# Shaping a minibinder against an Oscillibacter flavodoxin family protein

The starting design is a 94-residue helical minibinder that rests its first two helices against a helix and neighboring loops of its target, a flavodoxin family protein from Oscillibacter.

Target: MMKPLIVYYSFEGNTRYAALLLADALNADLLELEPVKDYPRGKASKYVFGGAAASLSAAPELKPYVFEAERYDLVILGSPVWAGRTAPPLNSFLKAHDLHQSRVAAFACSTSGNAARLLSGLEEKVGHLEATASFLDPASHQEDAKKEAARFAAELLHG

Starting design: QFDEEDIKELIEALDFILDLEDEIDLDDPEDQEEKVDALFDGMGLMFAALNDELLERFKEFRKSVKENPNLDYAEQLKAVFSFIRKIKDELESR

Folding the sequences together gives this model.
């Protein structure tokens, strides 16, 4: 029986919502990445982080977590789309853990619905993505998010 | 249209970005161009979201850096962070 782990970073809850849908559909465990130094959440400061931080290719220090890759058949990576790229906490995870020998899938959450560059870049970093999903503001578009989550889960379970 | 509290938030966010300079690794020469270009692209998006004046100032800055044949990628990186610090200092003096 497949046991997936969802490894994700969430800034304002969209990615967390998608991760919860997938965890329920796949009976997956969840690992939320948390940077030691919190990103500002104010209305002005998010312009700095929404446009800039991912583009720096930074790999910030993360709060301690447990990742026991051998316990899982599949690792599912989840990130918001920041400037067309993964959010920096996911870069930190990928720098710390080589997933080239793992089964890997990915999903991304955006305000535009466009995650193509992020997903292509992730595939280059990990070697191969078994399946991908793209969510447009899933916490605010819950029926569409449930359909995409079901489609993604079905692909992973049957494909 | 940023009020006084928005300016304080922006200053704090710019400080956070300035602290990230040391986390950008240019040791691999094959990655240098991509990292520096991504930085310029990301800063352009940030300034576009803030206001048109800052965006235009950044475009002029980017042009001056890219047209200077004497700047290697490490020097271009330093120049971008110096520009960001200049903007932060201007906001602090308002």

Hydrophobic binder side chains cover target V48, F49, A52 and L56, while binder D6 and D19 form salt bridges with target K43 and K37. All structures and outcomes here are computed, not measured. Each design is compared with the parent, the best design so far, and every substitution is in the binder.

## 1. D6->E

D6 in helix 1 pairs with target K43 and touches A44. Does a longer acid help?

Prediction: The design ranks worse. Its placement is uncertain, but the extra methylene may misalign the salt bridge.

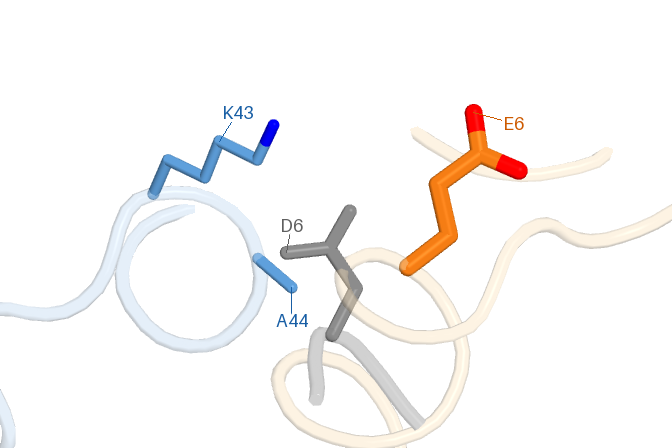
D6->E on the parent's pose near target K43 and A44, with the old side chain gray, the new orange and target residues blue. Here and below, any dashes link polar atoms that lie close in one sampled model; only those that persist from model to model count as bonds in the text.

## 2. I17->V/E23->L/A38->F/G42->A

In helix 1, I17 contacts target V48 and E23 grazes the target's A58–P60 loop. In helix 2, A38 skims target S55 and R85, and G42 skims target G51 and A52. What if all four change?

Prediction: A loss, with no reliable pose to reveal which substitution is responsible.

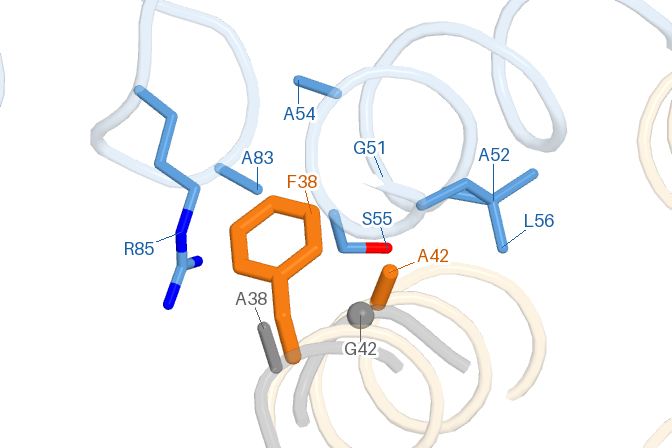
A38->F/G42->A on the parent's pose, near target G51, A52, S55 and R85.

## 3. E9->Q/G42->I

E9 in helix 1 hydrogen-bonds to the target backbone at K43 and A44, while binder G42 hardly reaches the target. What comes of neutralizing one and enlarging the other?

Prediction: The ranking is about level and the pose uncertain, so the parent stays.

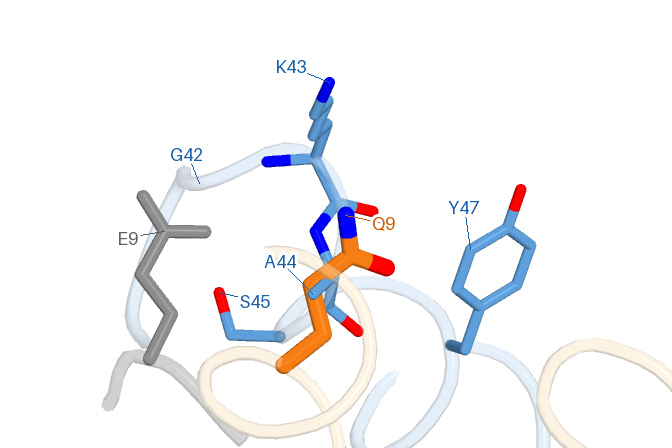
E9->Q on the parent's pose, near target K43 and A44.

## 4. G42->S

Does a small hydroxyl side chain suit binder position 42, beside target G51 and A52?

Prediction: The design ranks better and becomes the parent. S42 hydrogen-bonds to the backbone of target Y47 and rests against G51, probably anchoring helix 2. Binder L20 also gains contact with target A52.

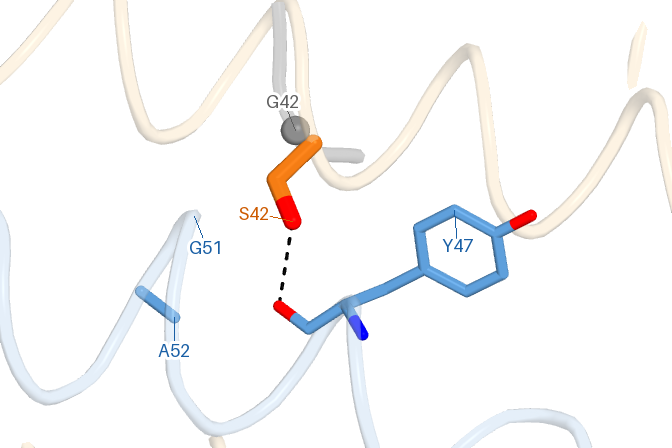
G42->S with the old binder laid onto the new pose, near target Y47, G51 and A52.

## 5. A38->G

Binder A38 now brushes target G51 and S55. What does removing its methyl group do?

Prediction: It destabilizes the modelled complex. No dependable pose emerges, though glycine's flexibility may loosen helix 2 in this parent.

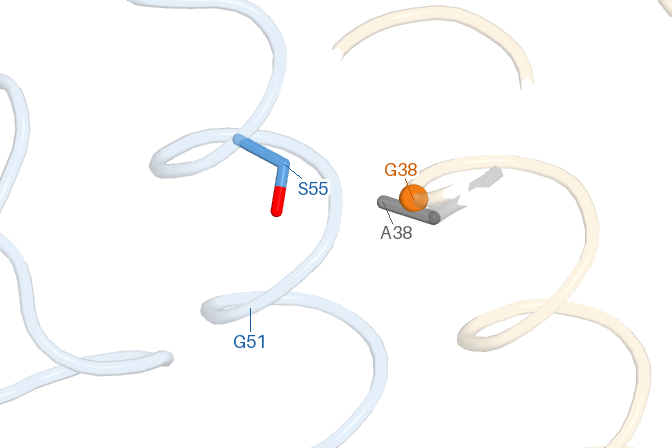
A38->G beside target G51 and S55.

## 6. A13->L/F16->D/E34->D/L39->F

In helix 1, A13 grazes target A44 and V48, and F16 lies against target K37, Y39, P40 and V48. In helix 2, E34 pairs with target R85 and R117, and L39 touches target L56. How does redistributing bulk and charge fare?

Prediction: A gain, and all four carry forward. L13 covers target S45, V48 and F49, and F39 spans target A52 and L56. D16 pairs with target K37 and touches F49, while D34 keeps the bridge to target R117. Fuller hydrophobic burial and the new charge pair may both help, but neither is tested alone.

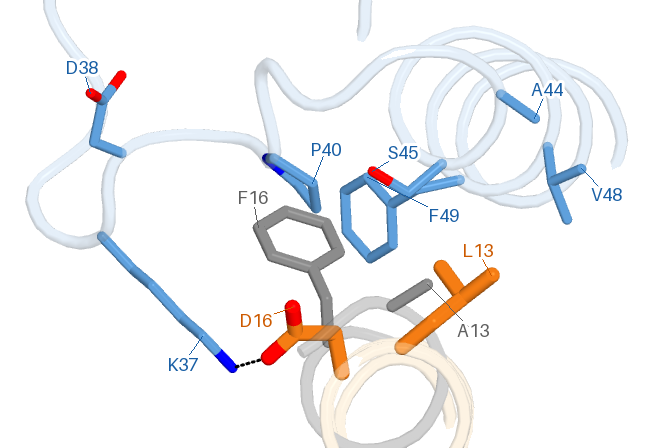
A13->L/F16->D near target K37, S45, V48 and F49.

## 7. L13->I

Binder L13 sits against target S45, V48 and F49. Can its isomer do the same job?

Prediction: The design ranks far worse and cannot be placed reliably. Isoleucine branches nearer the backbone, which probably fits this patch poorly.

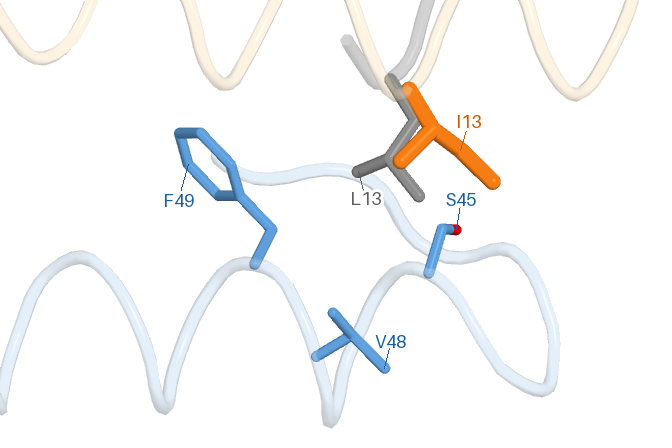
L13->I beside target S45, V48 and F49.

## 8. I7->K/I24->V

I7 in helix 1 has no lasting target contact, and I24, in the following loop, touches target L56. What follows from charging one and trimming the other?

Prediction: The pair ranks better and is kept. V24 still meets target L56, now joined by binder L20, and S42 hydrogen-bonds to the backbone of target A52. Valine may let the helices settle, though K7 could also contribute.

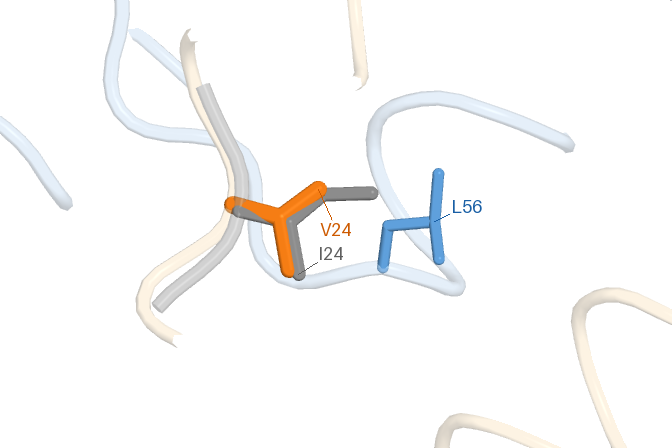
I24->V beside target L56.

## 9. D16->L/E23->Q

Binder D16 pairs with target K37 and touches F49. E23 lies along target A58–P60, with a backbone hydrogen bond to A59. Do their charges matter?

Prediction: A large loss. Q23 preserves the loop contacts, whereas L16 touches target P40 and F49 but gives up the salt bridge. That points to position 16, although either lost charge could matter.

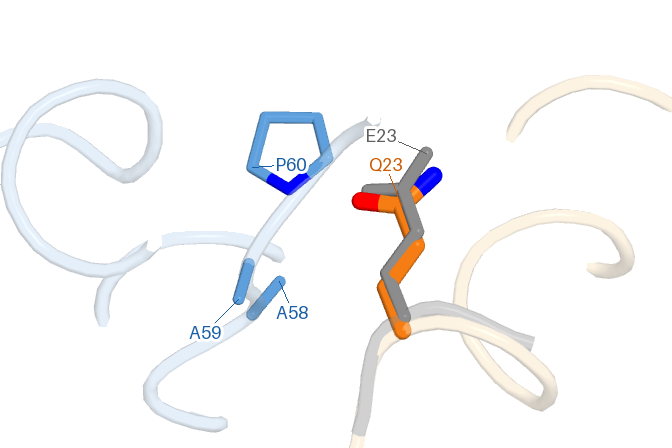
E23->Q beside target A58, A59 and P60.

## 10. V36->L/A38->G

In helix 2, V36 makes no consistent target contact and A38 rests on target S55. How does glycine fare in this new setting?

Prediction: The pair stabilizes the modelled complex and carries forward. L36 stays off the target and G38 only brushes target S55, but binder K35 now reaches S55 and binder S42 nestles against target A52. Helix 2 may sit closer. Since A38->G alone loses in design 5, its effect seems to depend on L36 or the intervening substitutions.

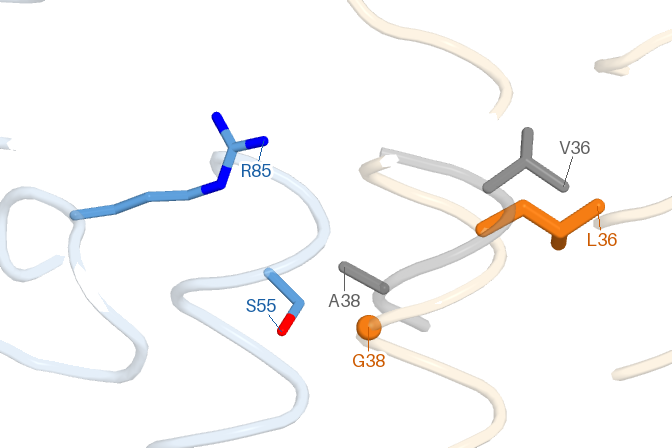
V36->L/A38->G with target S55 and R85.

## 11. P29->K/D72->S

Neither of these binder loop residues has a steady target contact. Does changing them register?

Prediction: Essentially no change, and the parent stays. Both replacements also lie off the interface, which probably explains it.

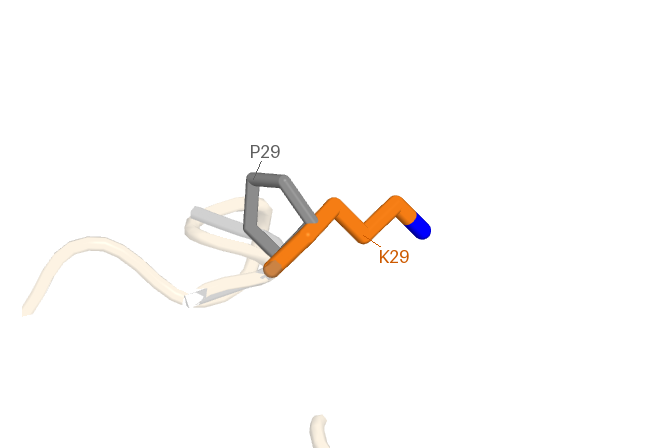
P29->K, with no target residue close enough to draw.

## 12. D19->S/E23->D/D34->L/K35->L

Binder D19 pairs with target K37, and D34 with target R85 and R117. E23 lines target A58–P60, and K35 touches target S55. Is a less charged face preferable?

Prediction: It ranks far worse. S19 only hydrogen-bonds to target K37, and L34 scarcely reaches target R85. D23 keeps the loop contacts, while L35 shifts to target S57. The lost salt bridges are a likely cause, despite a new one between binder D25 and target K95.

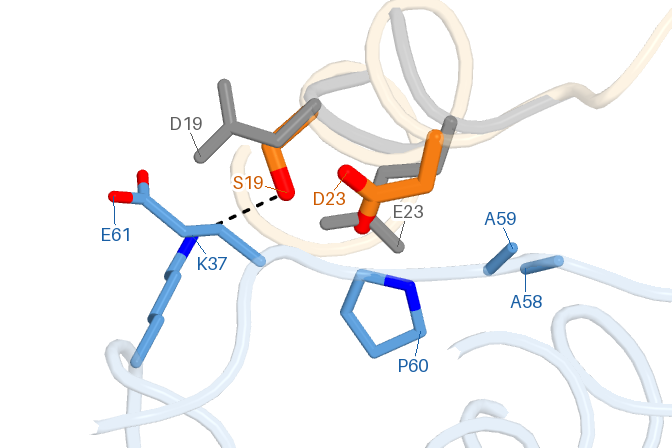
D19->S/E23->D near target K37 and A58–E61.

## 13. D16->V/I17->M

In this parent, D16 leans on target F49 and I17 grazes target V48 and F49. Would valine and methionine suit this nonpolar patch?

Prediction: A large loss, with no trustworthy pose. Valine removes a charge near target K37 and is a poor helix former, but methionine may share the blame.

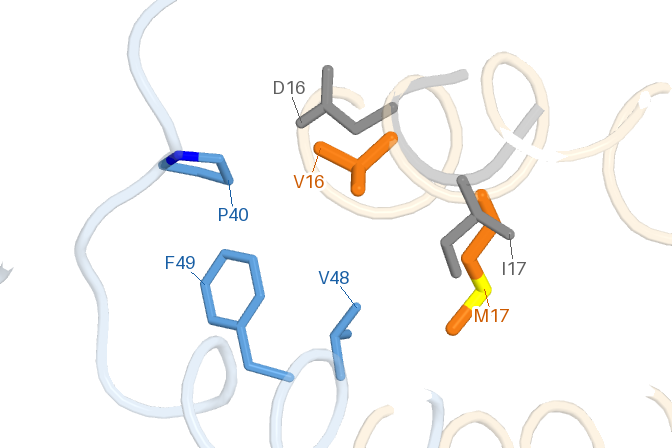
D16->V/I17->M near target P40, V48 and F49.

## 14. D16->N/K35->Y

Binder D16 touches target F49, and K35 touches target S55. What do an amide and an aromatic ring bring?

Prediction: They strongly destabilize the modelled complex. N16 hydrogen-bonds to target K37, and Y35 spreads over target S55, S57 and R85. However, binder S42 loses its hydrogen bond, and binder L77, in helix 4, leaves target L56. The ring may displace helix 2, or the missing charge may be costly.

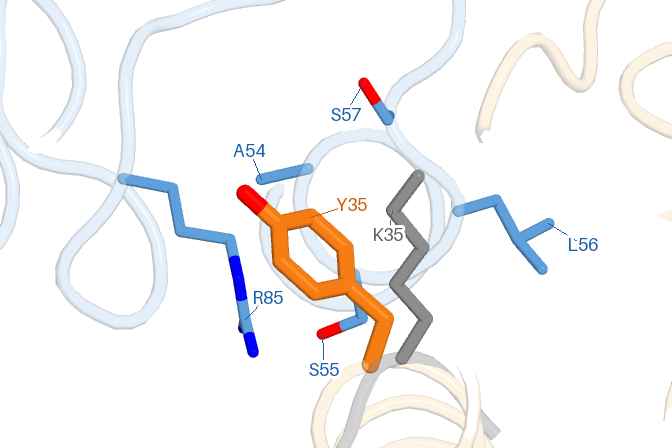
K35->Y near target S55, S57 and R85.

## 15. E33->D/A48->S

Binder E33 and A48 belong to helix 2 but make no persistent target contact. Do conservative substitutions here matter?

Prediction: The design ranks about the same and is not kept. Neither new residue engages the target.

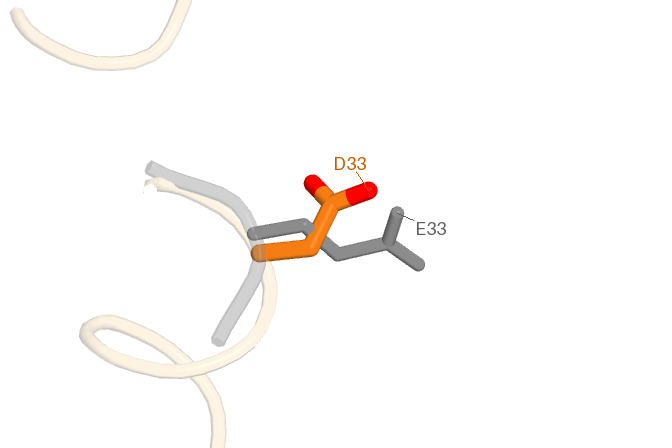
E33->D, with no target residue near enough to show.

## 16. E23->Y

Binder E23 runs along target A58–P60. Can a ring make use of that surface?

Prediction: The design ranks worse. Y23 keeps the backbone hydrogen bond to target A59 and the contact with P60, but leaves A58, which binder V24 picks up. Tyrosine may follow the loop less well, or the charge may be missed.

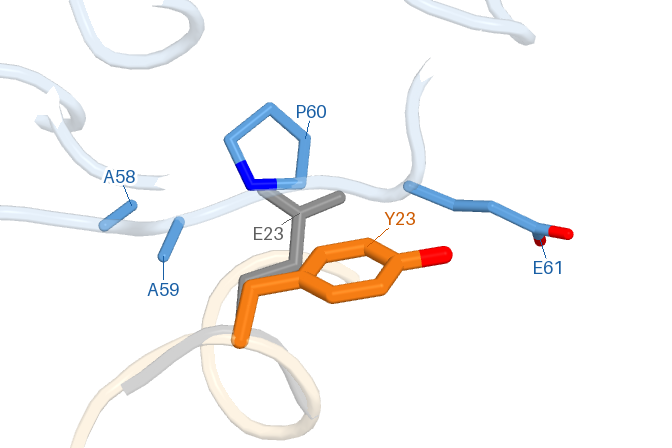
E23->Y beside target A58–E61.

## What this target wants

Design 10 is the best overall and ranks far better than the start. It carries I7->K/A13->L/F16->D/I24->V/E34->D/V36->L/A38->G/L39->F/G42->S, and its interface is predicted with confidence.

Final design: QFDEEDKKELIELLDDILDLEDEVDLDDPEDQEDKLDGFFDSMGLMFAALNDELLERFKEFRKSVKENPNLDYAEQLKAVFSFIRKIKDELESR

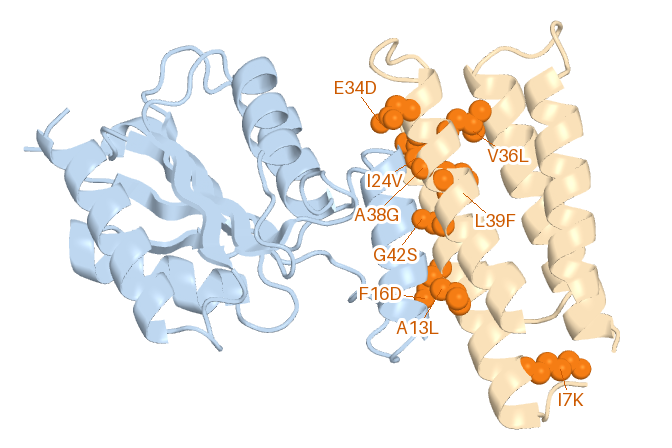
The final complex, with the target pale blue, the binder pale orange and side chains that differ from the start as orange spheres.

The predictions favor a hydrophobic center, with binder L13, L20, V24, F39, M46 and L77 covering target V48, F49, A52, A53 and L56. Within it, a small serine at binder position 42 hydrogen-bonds to the target backbone.

Around the rim they favor acids: D19 for target K37, D34 for target R85 and R117, and E23 along target A58–P60. Aspartate also looks preferable at 16. Every design replacing it ranks far worse, although each carries a second substitution and the final model lacks its salt bridge.

The predictions argue against isoleucine at 13, tyrosine at 23 and stripping the rim of charge. Glycine at 38 depends on its setting, and the substitutions tried at 29, 33, 48 and 72 make little predicted difference.